Mutational analysis of a minibinder against a winged helix-turn-helix regulator

The target was a winged helix-turn-helix transcriptional regulator from Halobacteria.

Target sequence: MTDPADLSTVADLLADEHAQRILVATSVEPKSKTELAADCDASLQTVSRRVDDLDAADLVREETRARRDGHHDAVYVASLDRFEVRLRDGALEHDVARMDRDTTDELQRLWGKF

Starting minibinder: QELTFPLWQNGEPPQPFVSFGEKEAEYLKSGTKEERVKKFENLLKKNGLSEKATKFFSDQFEKYIQ

Predicted complex (target, then binder):
Amino acid sequence: MTDPADLSTVADLLADEHAQRILVATSVEPKSKTELAADCDASLQTVSRRVDDLDAADLVREETRARRDGHHDAVYVASLDRFEVRLRDGALEHDVARMDRDTTDELQRLWGKF
Amino acid sequence: QELTFPLWQNGEPPQPFVSFGEKEAEYLKSGTKEERVKKFENLLKKNGLSEKATKFFSDQFEKYIQ
Repeated sequence: MTDPADLSTVADLLADEHAQRILVATSVEPKSKTELAADCDASLQTVSRRVDDLDAADLVREETRARRDGHHDAVYVASLDRFEVRLRDGALEHDVARMDRDTTDELQRLWGKF
Repeated sequence: QELTFPLWQNGEPPQPFVSFGEKEAEYLKSGTKEERVKKFENLLKKNGLSEKATKFFSDQFEKYIQ
């Protein structure tokens, strides 16, 4: 069982605009830092730092992708389908969960009833 | 009963959720809107969240509750 980064670190990343966009984009398909910078309309330096933060927190994973010129890119993929931050007994906990898209849509619909 | 709300406004995965145990849900349901948000902020600060993260989570909580 892999222990993710502490909860305060994860919370900061979940609150960060660029990290949010990176996680959404890399959930759809593998992306390089250059591609993510373009997607986020942000500097490569900014995006690279956030990707490194996300990687260190195990929220994305690095993969290798072949290029047409024979070289390889590092690309990043979101490591999970869903994560939850739970406040219980005065403490914050977080869980990593895999969910398919239909289940996620159903949960979002149900949230309005609480 | 547990209380759960989506942290982000988009519907795309991955979507982080904030959930509360039964005791926390009861605690956070009482009071005025302002009091409820302050209770949540205090719990987040107690758990070491930065001021920026605390404000973000609290703002989303405030939008969610009525």

All structures and changes in binding were predicted computationally for each variant, not measured.

1. The first round introduced Val18Tyr + Ser50Asp into the starting binder. Val18, on a strand, grazed target Val85, while the loop residue Ser50 hydrogen-bonded to target Asp12. The variant ranked far worse and was discarded. It could not be placed reliably on the target; repulsion from Asp12 or crowding by the tyrosine may have been responsible.

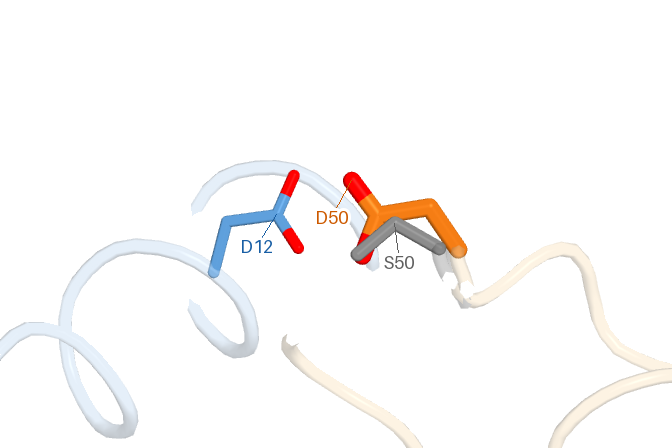
Ser50Asp near target Asp12, overlaid on the earlier pose, with the old side chain gray, the new one orange and the target blue. The close-ups each come from a single predicted structure, whose polar contacts are dashed; a bond that most other predictions lack is treated as absent in the text.

2. Ser19Arg + Leu44Glu altered a strand serine that hydrogen-bonded to target Glu84 and a helix leucine resting against target Leu92. Computed binding was essentially unchanged, so the starting design remained the current lead. Arg19 formed a salt bridge with Glu84 but approached the target's positive Arg86, and Glu44 made no lasting contact. Gains and losses may have cancelled.

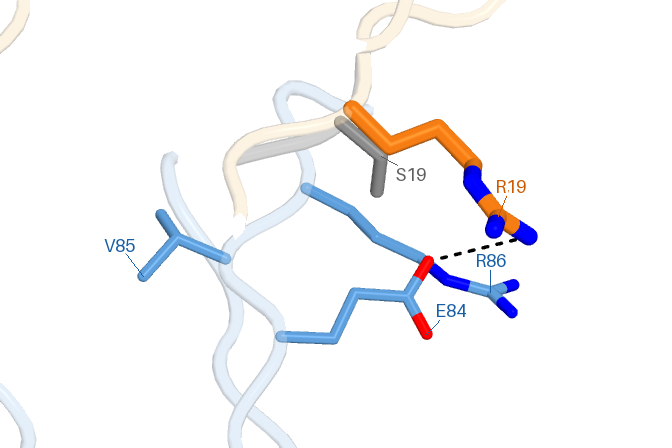
Ser19Arg with target Glu84, Val85 and Arg86.

3. In Phe20Ile + Glu24Asp, both original residues touched target Leu87. Glu24, in the first helix, also hydrogen-bonded to the backbone of target Asp89 and Gly90, close to the negative charge of Asp89. The pair came out ahead in the prediction and was carried forward. Both replacements still touched Leu87, and the shorter Asp24 kept the hydrogen bonds without that close approach of charges. Reduced repulsion is plausible, although neither mutation was tested alone.

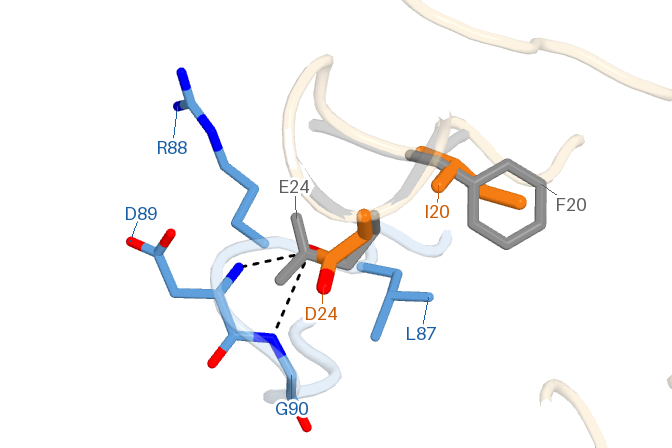
Phe20Ile + Glu24Asp beside target Leu87 to Gly90.

4. Asp24Leu + Phe56Asp replaced that hydrogen-bonding aspartate and a third-helix phenylalanine lying against target Ala15. Computed binding went down sharply, and the current lead stood. No dependable binding arrangement emerged. A leucine side chain cannot hydrogen-bond, and aspartate suits a nonpolar contact poorly, so either could have contributed.

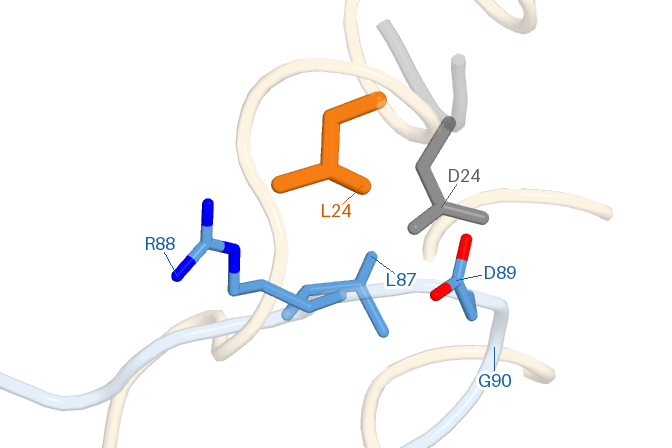
Asp24Leu overlaid on the earlier pose, with target Leu87 to Gly90.

5. Gln15Asp + Pro16Ala changed the entry to the binder's pairing strand, where Gln15 brushed target Phe83 and Pro16 contacted target Leu14 and Phe83. This variant ranked better and became the current lead. Asp15 touched target Arg82 and made backbone hydrogen bonds with Asp81 and Phe83; Ala16 stayed against Phe83, although binder Trp8 lost contacts. Removing the rigid proline may have allowed longer strand pairing, but the two effects were not separated.

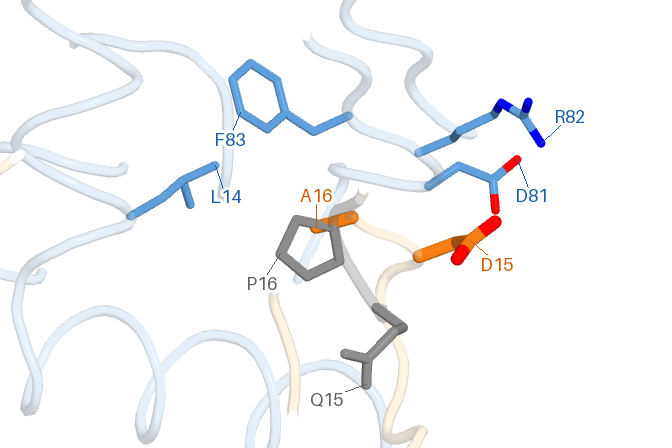
Gln15Asp + Pro16Ala with target Leu14, Asp81, Arg82 and Phe83.

6. Trp8Phe + Glu12Ile + Pro14Leu altered three loop positions. Trp8 had touched target Leu14 and Gln20, Glu12 target Val24, and Pro14 target Leu23, Leu80 and Asp81. The combination was expected to enhance affinity and was adopted. Phe8 preserved the tryptophan's contacts, Ile12 only skimmed Val24, and binder Leu14 settled against Leu23 and Val24, with binder Pro13 also reaching Val24. Together they probably fitted this nonpolar helical patch better.

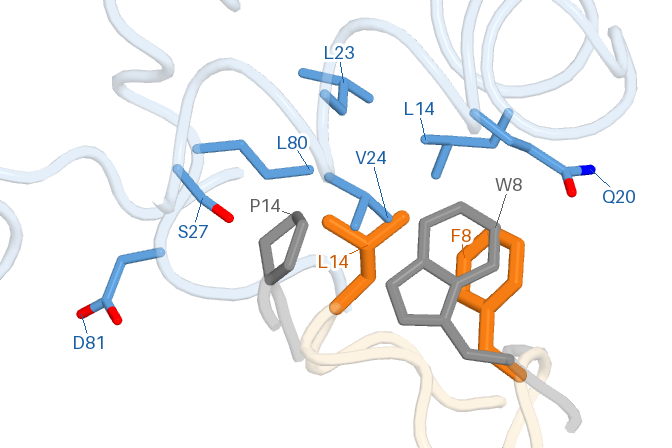
Trp8Phe + Pro14Leu with target residues including Leu14, Gln20, Leu23 and Val24.

7. Phe8Lys + Asp15His + Gly21Phe came next. In the current lead, Phe8 lay against target Leu14 and Gln20, Asp15 formed a salt bridge with target Arg82, and Gly21 paired with the backbone of target Leu87. The variant came out behind in the prediction and was dropped. Phe21 reached target Arg86 and Arg88, but Lys8 merely brushed Gln20, the salt bridge vanished, and binder Leu14 left its helical patch. These losses apparently outweighed the gains.

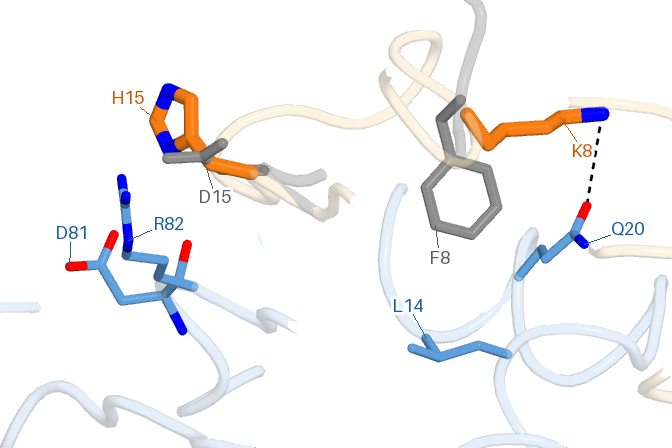
Phe8Lys + Asp15His with target Leu14, Gln20, Asp81 and Arg82.

8. Leu14Val + Gly48Pro + Phe56Asn replaced the leucine on target Leu23 and Val24, a loop glycine grazing target Ser8, and the ring on target Ala15. It ranked much worse and was not kept. Val14 touched target Leu80 instead, while Pro48 and Asn56 retained their predecessors' partners. Poorer coverage of the target's helices is one explanation, though proline could also have strained its loop.

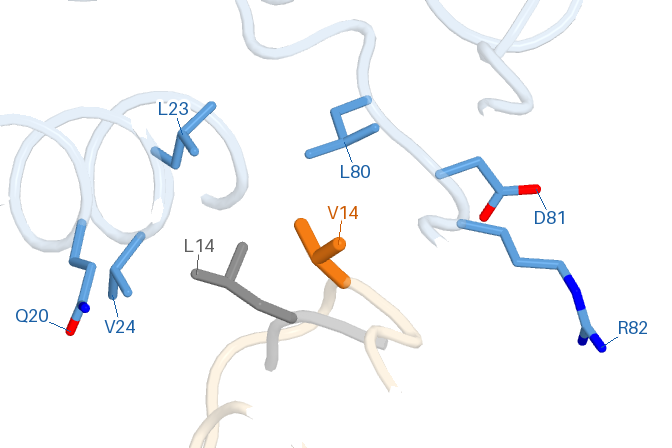
Binder Leu14Val with target residues including Leu23, Val24 and Leu80.

9. Lys23Leu + Asp24Lys changed neighbors in the first helix: Lys23 scarcely reached target Asp89, whereas Asp24 bonded to the backbone there. A large reduction in affinity was predicted, and the pair was rejected. Leu23 remained peripheral, and Lys24 touched only target Leu87, forming no salt bridge with Asp89. This suggested that the target loop favors a hydrogen-bond acceptor over an opposite charge.

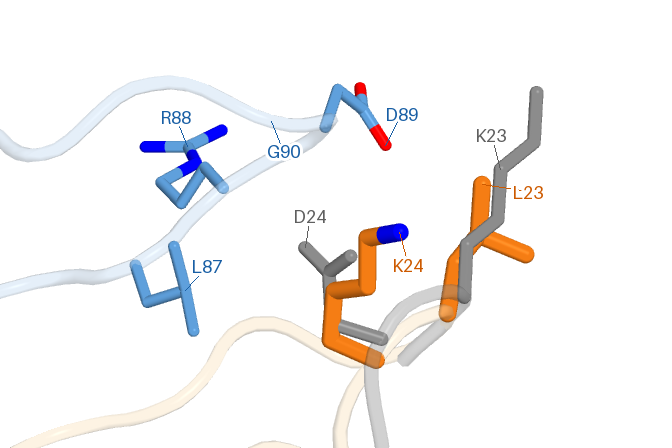
Lys23Leu + Asp24Lys beside target Leu87 to Gly90.

10. Ala16Val + Ser19Val + Ile20Leu ran along the binder strand, where Ala16 touched target Phe83, Ser19 paired with the target backbone, and Ile20 contacted target Leu87. Computed binding went down, leaving the current lead in place. Val16 added contact with target Leu14, and Val19 with Glu84 and Arg86, while Leu20 stayed on Leu87. However, binder Asp15 and Phe17 lost packing against target Arg82 and Glu84, respectively, so the added bulk may have displaced useful neighbors.

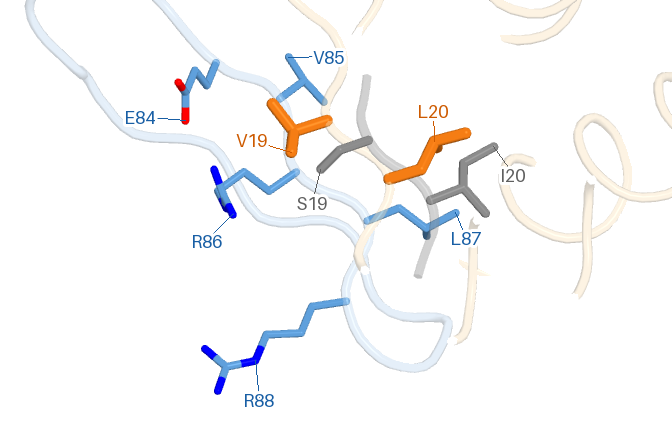
Ser19Val + Ile20Leu along target Glu84 to Arg88.

11. Phe17Leu + Val18Leu + Leu49Ala replaced the strand ring lying across target Arg82 and Glu84, the valine near target Val85, and a loop leucine contacting target Leu7 and Leu92. The variant fell far behind in the prediction and was set aside. Leu18 pressed against Val85, but Leu17 kept only its backbone bonds and Ala49 had no persistent contact. Lost packing at either site probably mattered.

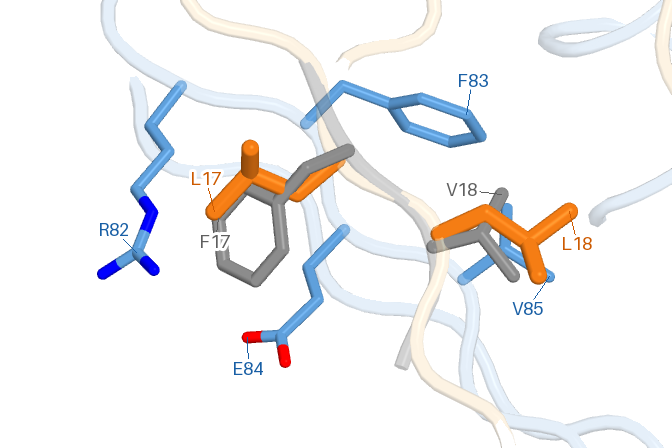
Phe17Leu + Val18Leu along target Arg82 to Val85.

12. Asp24Lys + Lys52Arg changed the loop-binding aspartate and a third-helix lysine that touched target Ala15 and formed a salt bridge with Asp16. Computed binding dropped steeply, and neither mutation was retained. Arg52 kept the bridge but approached the target's positive Arg50, while Lys24 lost the hydrogen bonds. The parallel with round 9 pointed to Asp24Lys without isolating it.

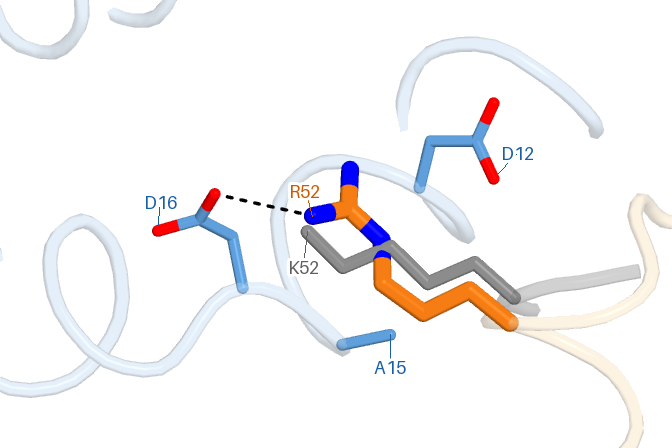
Lys52Arg with target Asp12, Ala15 and Asp16.

13. Ala16Asp + Leu28Met altered the alanine on target Phe83 and a first-helix leucine just reaching target Leu87. The design ranked far worse and was discarded. Met28 made fuller contact with Leu87, but Asp16 only grazed target Arg82 and Phe83, and binder Pro13 and Leu14 left the helical patch. A charge beside the nonpolar Phe83 may have unsettled this segment.

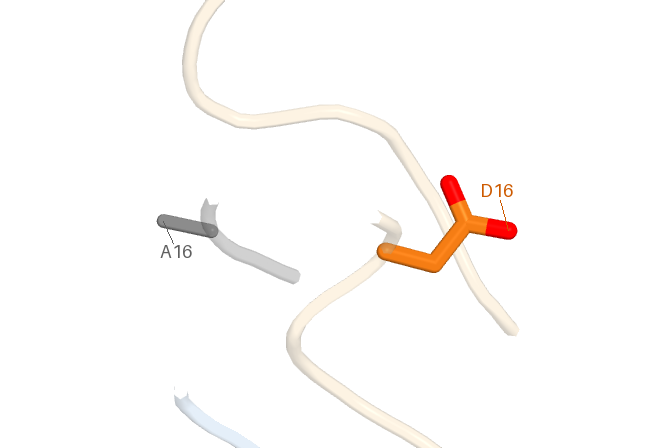
Ala16Asp, with the earlier binder overlaid on the new pose.

14. Phe17Ser + Asp24Tyr exchanged the ring over target Arg82 and Glu84 and the aspartate bonded to target Asp89 and Gly90. The pair was expected to reduce affinity and was not adopted. Ser17 maintained only backbone pairing, and Tyr24 rested against the target loop without hydrogen bonding. Its packing apparently could not make up for the lost interactions.

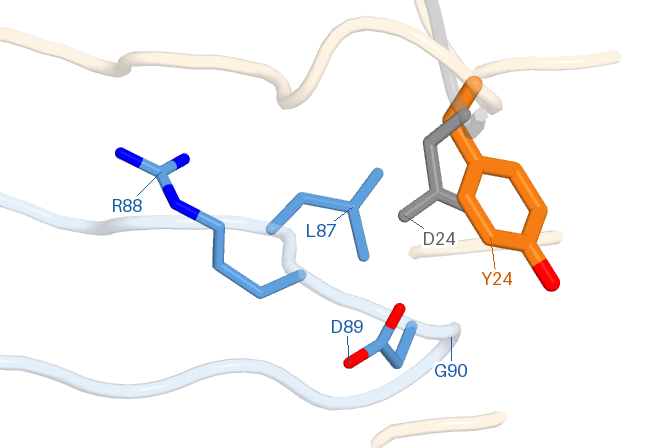
Asp24Tyr beside target Leu87 to Gly90.

15. Asn47Lys + Phe56Leu replaced a second-helix asparagine that hydrogen-bonded to the backbone of target Gly90 and Leu92, along with the ring on target Ala15. The variant ranked worse, so the current lead stayed. Lys47 touched Leu92 without those bonds, and binder Leu49 lost contact with it, while Leu56 still met Ala15. A looser hold around Leu92 was a likely contributor.

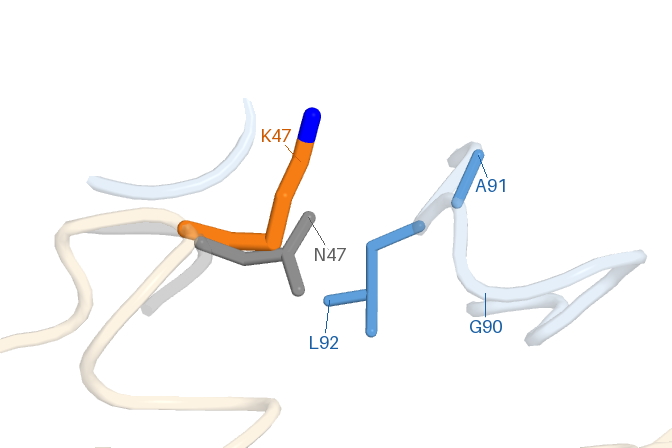
Asn47Lys with target Gly90, Ala91 and Leu92.

16. Val18Ala + Phe56Tyr + Phe57Leu changed the valine skimming target Val85 and two third-helix rings, Phe56 on target Ala15 and Phe57 on target Ala11 and Val85. The combination came out far behind in the prediction and was rejected. Ala18 remained marginal and Tyr56 additionally reached target Leu14 and Gln20, but Leu57 made no stable contact. Losing the ring that spanned the target's helix and strand may explain the decline.

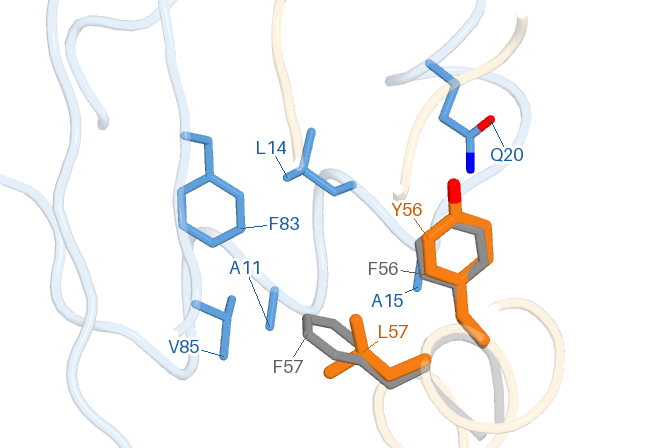
Phe56Tyr + Phe57Leu with target residues including Ala11, Leu14, Ala15, Gln20 and Val85.

The best design overall arose in round 6 and ranked far better than the start. It carried Trp8Phe + Glu12Ile + Pro14Leu + Gln15Asp + Pro16Ala + Phe20Ile + Glu24Asp.

Final sequence: QELTFPLFQNGIPLDAFVSIGEKDAEYLKSGTKEERVKKFENLLKKNGLSEKATKFFSDQFEKYIQ

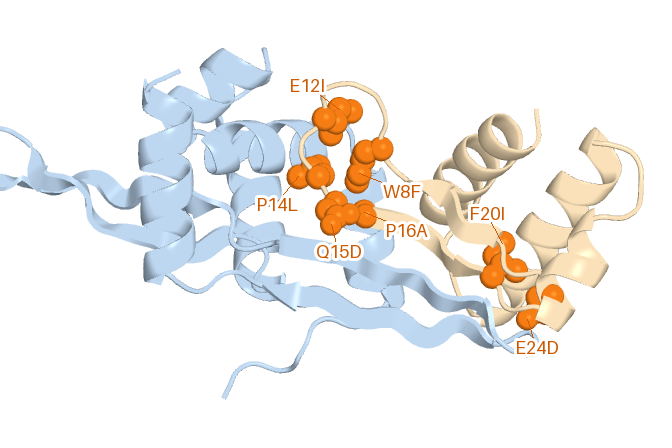
The final complex, with the target pale blue, the binder pale orange and side chains differing from the start as orange spheres.

Because mutations were always combined, preferences at individual positions remain inferences. The predictions favored backbone pairing of binder residues 15 to 21 with target Phe83, Val85 and Leu87. Along this segment they preferred aspartate at 15 beside target Arg82, a small nonpolar residue at 16, an aromatic ring at 17 and isoleucine at 20. They also favored short hydrogen-bonding side chains, Asp24 and Asn47, against the target backbone between Asp89 and Leu92.

Around the strand, the favored contacts were largely hydrophobic: binder Phe8 on target Leu14, binder Leu14 on target Leu23 and Val24, Leu49 on target Leu7 and Leu92, Phe56 on target Ala15, and Phe57 on target Ala11 and Val85. Binder Ser50 and Lys52 supplied polar partners for target Asp12 and Asp16. The predictions disfavored designs that removed hydrogen bonding at 24 or 47, introduced charge at 8, 16, 50 or 56, or shrank the side chains at 14, 17, 49, 56 or 57, even when new contacts appeared elsewhere.